# Shaping a nanobody to a mixed polar and nonpolar site on a cytochrome c domain

A surface that interleaves nonpolar side chains with polar amides and exposed backbone makes conflicting demands on a binder. Covering the nonpolar parts is favourable, but burying a polar group is costly unless the binder replaces the hydrogen bonds it made with water. The target here, a cytochrome c domain-containing protein from Thiotrichales, posed this problem to a 121-residue nanobody. All structures were computed, so every effect on binding should be read as a prediction rather than a measurement.

Target sequence: MKNISLLKAAGRALRAALLLSAAMLIAAPQVMAGDPLKGGKIYNQQCKQCHGSSGKSTFPGVADFSRGEGLMIADHELLQKIRDGRGMMPAFRGILKDDDISDVITYLRKLRR

Starting nanobody sequence: QVQLVESGGRLVQTGGSLRLSCAASGDTFSIYSMGWFRQAPGKEREFVAAIRADNGKTYYADSVAGRFTISRDNAKNTVALQMNSLKPEDTAIYYCAAWVLRTSGRFLLYWGQGTQVTVSS

Here is the predicted structure of the unmutated complex.
Amino acid sequence: MKNISLLKAAGRALRAALLLSAAMLIAAPQVMAGDPLKGGKIYNQQCKQCHGSSGKSTFPGVADFSRGEGLMIADHELLQKIRDGRGMMPAFRGILKDDDISDVITYLRKLRR
Amino acid sequence: QVQLVESGGRLVQTGGSLRLSCAASGDTFSIYSMGWFRQAPGKEREFVAAIRADNGKTYYADSVAGRFTISRDNAKNTVALQMNSLKPEDTAIYYCAAWVLRTSGRFLLYWGQGTQVTVSS
Repeated sequence: MKNISLLKAAGRALRAALLLSAAMLIAAPQVMAGDPLKGGKIYNQQCKQCHGSSGKSTFPGVADFSRGEGLMIADHELLQKIRDGRGMMPAFRGILKDDDISDVITYLRKLRR
Repeated sequence: QVQLVESGGRLVQTGGSLRLSCAASGDTFSIYSMGWFRQAPGKEREFVAAIRADNGKTYYADSVAGRFTISRDNAKNTVALQMNSLKPEDTAIYYCAAWVLRTSGRFLLYWGQGTQVTVSS
């Protein structure tokens, strides 16, 4: 039954290739995932004095996260704005790592929902 | 600790120009971002303009963009607001502010006492 053995070998090779391809695709999106518990701690330490404990702005010219202000952009754009600062908001480059900023962004997205 | 003193506020006619100045004293001013805010009677304090210490870039509220210019002089420890094409709605108390996010993560913010700007029609 040589034909059955060749078909089984080809099937295992194909399944292994598909699993490797799927793993590559899954791994790529996870680079941007953040931890909302760590993000919440960072937010309380470094963001809430201007953005408010619930995301409701208490400071002039500062985005009101409770109304979604400043959050209607992609995560990588929001990361860049937090890292570089905007207007009155200082740059967090050199103070928060990109992973820390991603954690904050994940937290901010959960404030909306 | 930083202390801020504004000057230059006065009565001007619509269409006129005015230059506000803010003198800073205390520790190193070059690490502080500087800005101007204003508060009209019965209204909330609002952002006007900022100049960032870390990159030197300037930022303006939409209502003043193209008419106001913020600048800083690190040698004199001053920040200025040149206000051109003034309108009655620019009437307010103008406040200088200085802020910094320290590498420790601590955010520091200081306010001046304010200077009155009145624009007559």

Residues are numbered sequentially along each chain, not by an antibody scheme. At the start, the binder's CDR2 lay against the target loop around G85 and G87, while CDR3 reached M88, P90 and their surroundings. Binder framework residues F37, R45, F47 and W111 together covered target F59, P60 and G61. Each variant was made from, and compared with, the best design up to that point, called the working design.

## L108→H

Binder L108, in CDR3, had no stable contact with the target. After L108→H, the predicted affinity was about the same. The histidine made no lasting contact either, which probably explained why the added polarity mattered little. The starting sequence remained the working design.

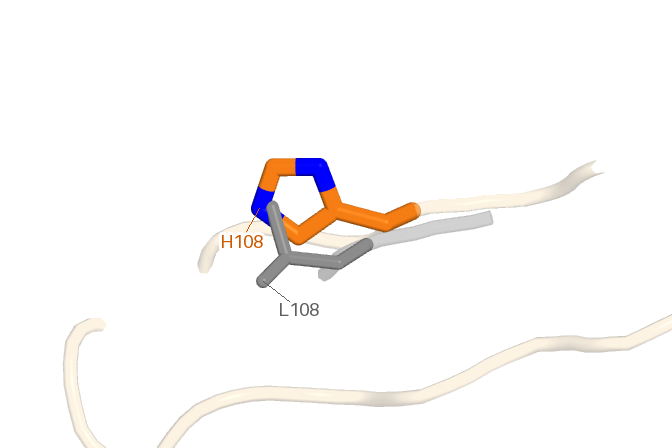
L108→H, with no target residue near enough to draw; close-ups show the old side chain in gray, the new one in orange and target residues in blue. Here and below, any dashes link polar atoms that lie close in one sampled model; the text follows the consensus of the predictions, so the two can differ.

## R52→Y

In CDR2, binder R52 hydrogen-bonded to the backbone of target D84 and lay against G85. The model indicated that R52→Y greatly weakened the interface. The variant could not be placed reliably on the target and was dropped. Arginine carries several hydrogen-bond donors on a flexible chain, well suited to backbone carbonyls, and a rigid ring with a single hydroxyl probably could not substitute.

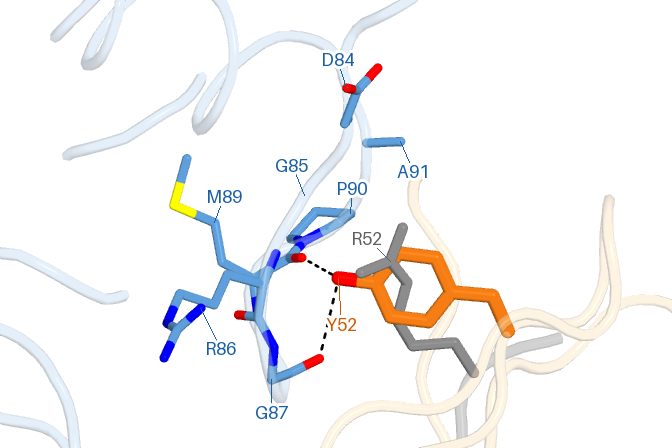
R52→Y beside target D84, G85, R86, G87 and M89.

## A50→L

The small CDR2 residue A50 had no consistent contact with the target. Predicted binding after A50→L was better than that of the working design. The leucine packed against target G87 and M88, and binder Y59 gained contact with target R86. The longer nonpolar side chain seemed to fill a space that alanine had left open, and it was carried forward.

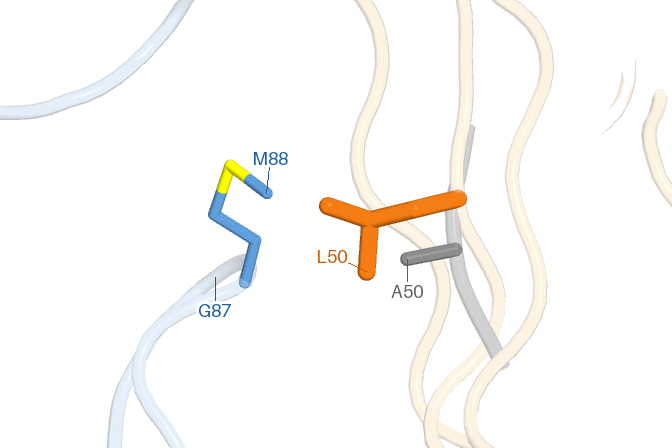
A50→L with target G87 and M88.

## L108→H on the L50 background

With L50 in place, binder L108 still had no regular partner on the target. For L108→H, the model expected binding to hold. The histidine again stayed clear of the interface, and the replacement was not kept.

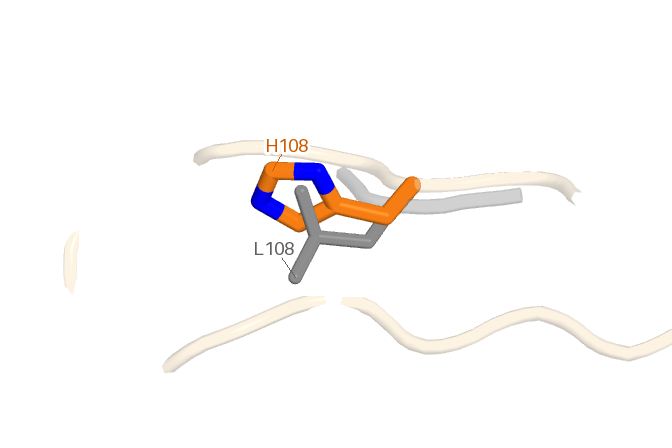
L108→H, with no target residue close enough to be shown.

## S33→V

Binder S33, in CDR1, did not steadily touch the target. The S33→V variant was predicted to perform far worse than the working design. It yielded no dependable bound structure and was discarded, so there were no new contacts to explain the loss. One possibility was that the branched valine crowded its neighbours in this version of the binder.

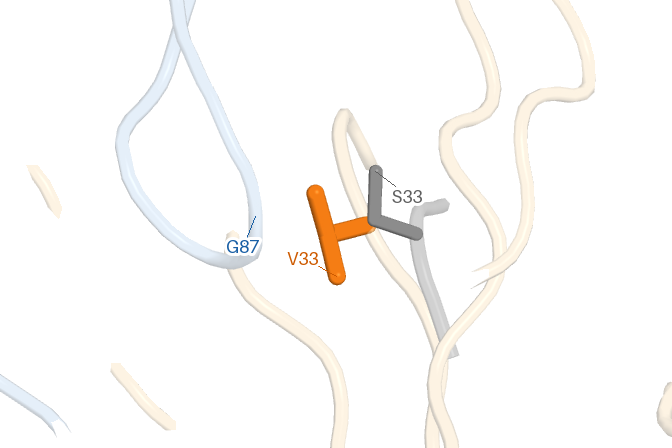
S33→V near target G87.

## R52→Y + F107→I + L109→S

In the working design, binder R52 now hydrogen-bonded to the backbone of target D84, G87 and M89 and rested on G85. In CDR3, F107 lay against target Q49 and P90, and L109 against F59. After R52→Y + F107→I + L109→S, the predicted affinity was much lower. No convincing binding arrangement emerged, and none of the replacements was kept. R52→Y had been similarly damaging alone and may have accounted for the loss, so the other two could not be judged.

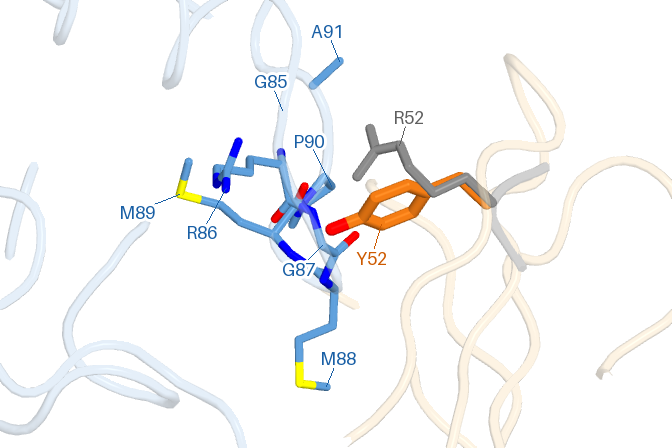
R52→Y near target G85, G87, M88 and M89, with the variant laid onto the earlier design's pose.

## Y32→F

Binder Y32, in CDR1, had no persistent contact with the target. According to the model, Y32→F left the interface essentially intact. The phenylalanine also stayed out of contact, suggesting that the hydroxyl contributed little in this design. Tyrosine was retained.

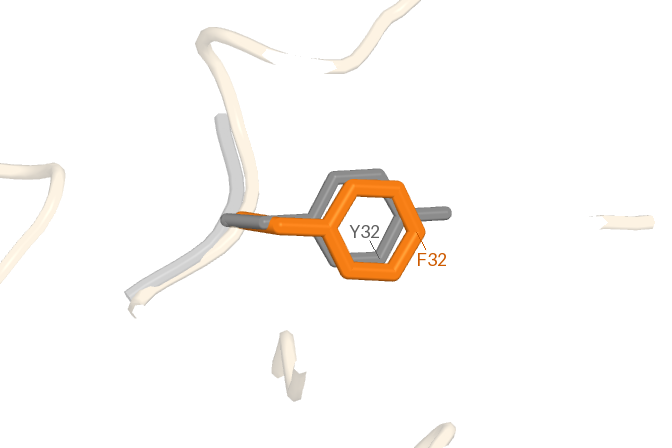
Y32→F, with no target residue within drawing range.

## R106→I

The CDR3 residue R106 was not reliably touching the target. Computed binding after R106→I was on par with that of the working design. The isoleucine found no partner either, so exchanging a charge for a nonpolar group apparently offered nothing in this arrangement. The working design was unchanged.

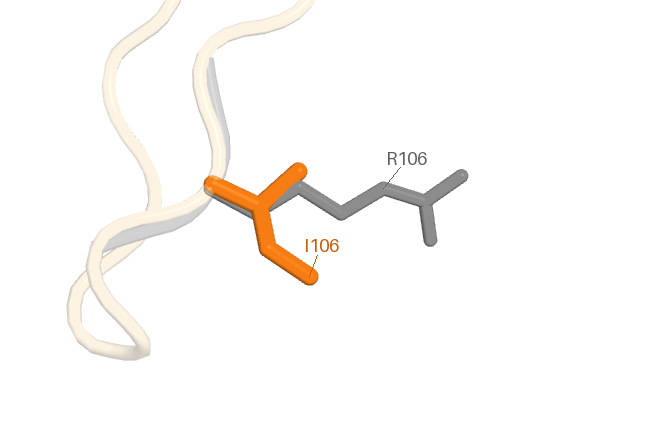
R106→I, with no target residue near enough to appear.

## L101→R

Binder L101, in CDR3, sat on a nonpolar patch formed by target P90, F92 and I95. For L101→R, the model expected binding to fall. The arginine kept only the contact with P90, while binder F107 lost its own contact with P90 and gained a hydrogen bond from its backbone to target Q49. A charged group was probably a poor match for a patch with little to compensate for its lost water. Leucine stayed.

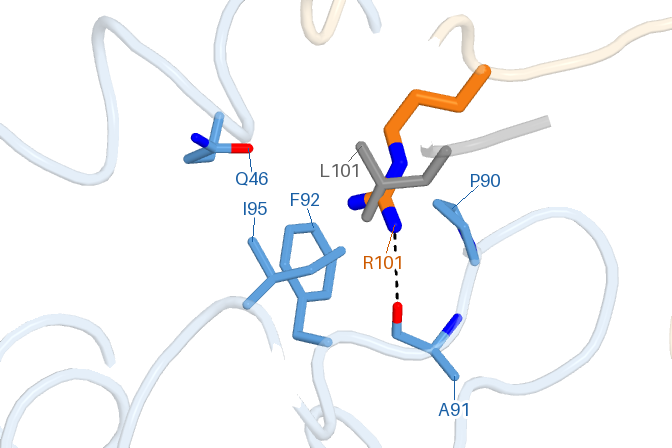
L101→R with target Q46, P90, A91, F92 and I95.

## W99→E

Binder W99, in CDR3, packed against target M88 and hydrogen-bonded to its backbone. In the prediction, the W99→E variant performed far worse than the working design. Its position on the target was unresolved, and it was set aside. The likely difficulty was that glutamate removed nonpolar cover from the methionine and put a negative charge in its place.

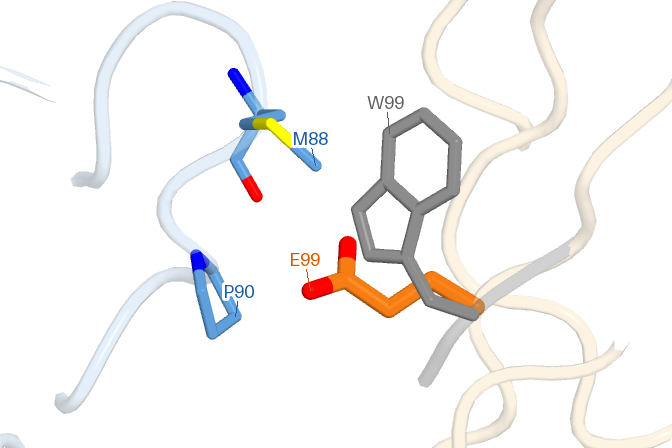
W99→E near target M88 and P90, with the variant superimposed on the earlier design's pose.

## F107→Y

The ring of binder F107 rested against target Q49 and P90. After F107→Y, the modelled affinity was lower. The tyrosine kept those contacts and also reached target C50, so the contacts alone did not explain the decline. Its hydroxyl may have been partly buried without a hydrogen-bonding partner. Phenylalanine was retained.

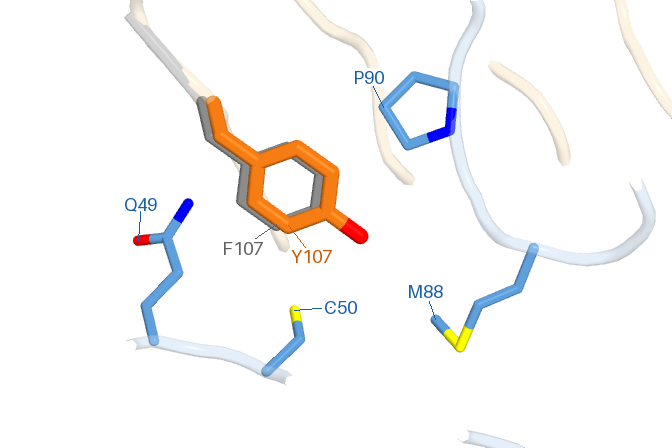
F107→Y among target Q49, C50, M88 and P90.

## T103→K + G105→A + L109→Y

Within CDR3, binder T103 grazed target I95, the backbone of G105 hydrogen-bonded to Q46, and L109 lay against F59. The model suggested that T103→K + G105→A + L109→Y weakened the interface. K103 had no stable contact, A105 only brushed Q46 and I95 without the hydrogen bond, and Y109 still met F59. Losing the glycine's bond was a plausible cause, since alanine restricts the shapes a backbone can take, but no single replacement was isolated. The set was not adopted.

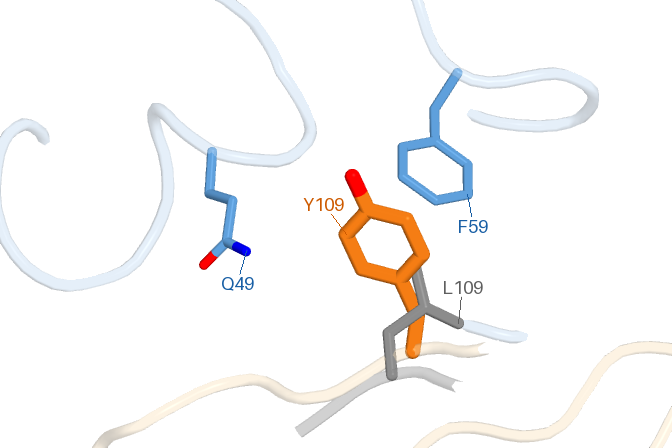
L109→Y with target Q49 and F59.

## R102→N

Binder R102, in CDR3, made only glancing contact with target I95. Binding after R102→N was predicted to match that of the working design closely. The asparagine touched I95 just as lightly, suggesting that neither length nor charge mattered much at this edge of the interface. Arginine remained.

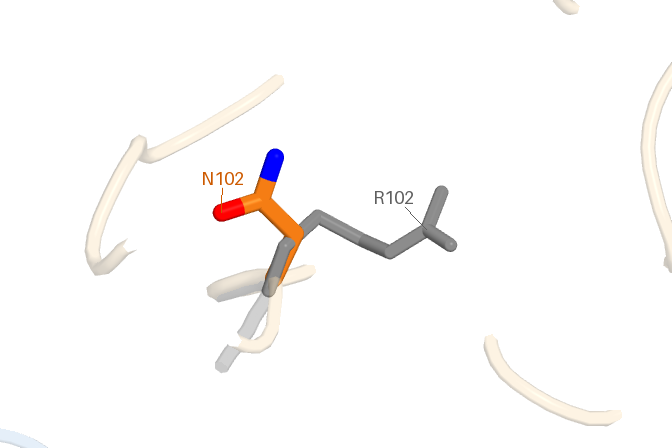
R102→N, with no target residue close enough to be drawn.

## Y59→I

Binder Y59, in CDR2, lay against target R86 and G87 and hydrogen-bonded to the backbone of G87. For Y59→I, binding was expected to fall. The isoleucine merely skimmed G87, losing both the hydrogen bond and the contact with R86. It probably lacked the reach and flat face with which tyrosine covered this loop, and it was not kept.

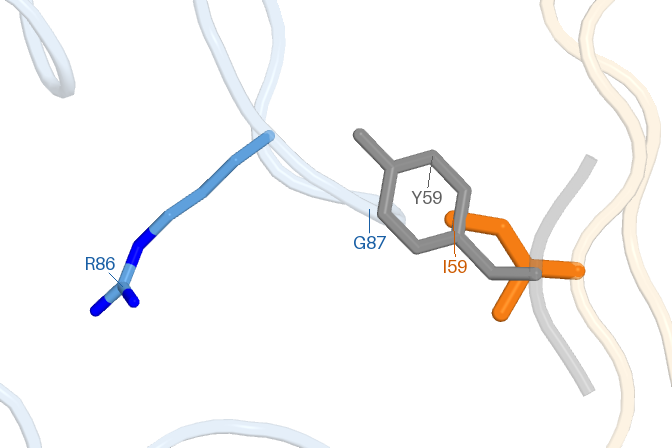
Y59→I beside target R86 and G87.

## S33→V + W99→M + L108→H

Binder S33 and L108 had no stable target contacts, whereas W99 packed on target M88 and bonded to its backbone. The S33→V + W99→M + L108→H variant was predicted to perform better than the working design, and all three replacements were carried forward.

V33 now packed on target M88, M99 lay against P90, and H108 lightly touched Q49. Elsewhere, binder Y32 gained contact with target P90, R52 with R86, and R106 with Q45. Binder L101 came away from P90 and F92, and F107 no longer packed on Q49.

Because S33→V alone had been strongly unfavourable, one reading was that exchanging the bulky tryptophan for a flexible methionine made room for the valine. Methionine, unlike glutamate, also kept position 99 nonpolar, and the tryptophan's hydrogen bond appeared dispensable in this setting. The gain could be assigned only to the combination.

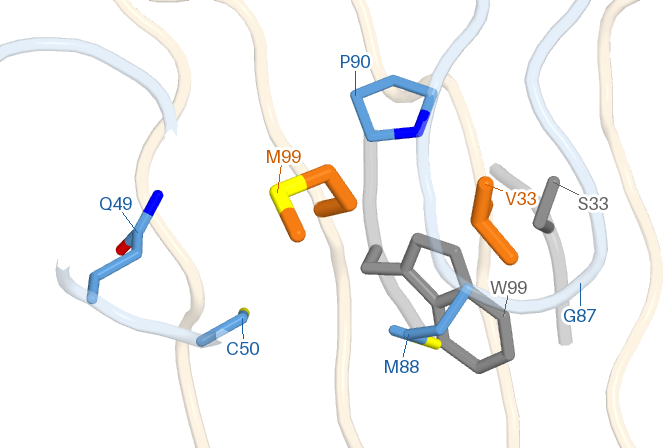
W99→M and S33→V with target Q49, C50, G87, M88 and P90.

## R106→I on the V33, M99 and H108 background

In the rearranged interface, binder R106 lay against Q45 and Q46 on a target helix. After R106→I, the predicted affinity was higher, and the replacement was kept. The isoleucine packed on the same glutamines, perhaps covering their aliphatic portions without the cost of partly burying a charge. The same replacement had been neutral when the position was out of contact, so its value seemed to depend on the rearrangement.

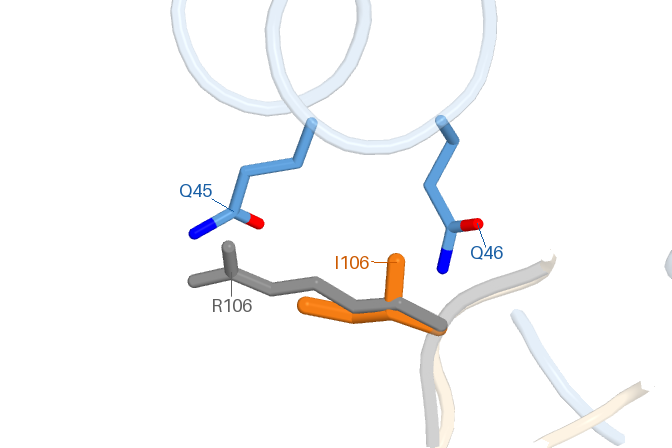
R106→I against target Q45 and Q46.

## What the target wants from a binder

The best design overall carried S33→V + A50→L + W99→M + R106→I + L108→H. It was predicted to bind far better than the starting nanobody, and its interface was modelled with confidence.

Final nanobody sequence: QVQLVESGGRLVQTGGSLRLSCAASGDTFSIYVMGWFRQAPGKEREFVALIRADNGKTYYADSVAGRFTISRDNAKNTVALQMNSLKPEDTAIYYCAAMVLRTSGIFHLYWGQGTQVTVSS

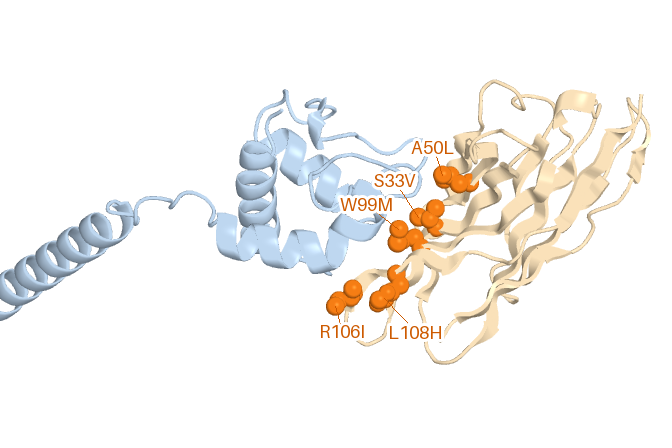
The whole final complex, with the target in pale blue, the binder in pale orange and side chains that differ from the start as orange spheres.

Along the target loop from D84 to M89, the predictions favoured arginine at binder position 52, hydrogen-bonding to the backbone of D84, G87 and M89, with tyrosine at 59 covering G87. Around target M88, P90, F92 and I95, they favoured fitted nonpolar side chains: leucine at 50 and 101, phenylalanine at 107, and valine at 33 in company with methionine at 99 and histidine at 108.

At the target's glutamine-rich helix, the favoured design placed isoleucine at 106 against Q45 and Q46, while the backbone of binder G105, F107 and L109 hydrogen-bonded to Q46 or Q49. Binder L109 and the unvaried framework residues F37 and W111 covered target F59.

The predictions argued against a charge at 99 or 101, an added hydroxyl at 107, tyrosine at 52, isoleucine at 59, and valine at 33 while tryptophan remained at 99. Single replacements at 32, 102 and 108 made little predicted difference, although the results at 33 and 106 suggested that a position should be reassessed whenever its surroundings change.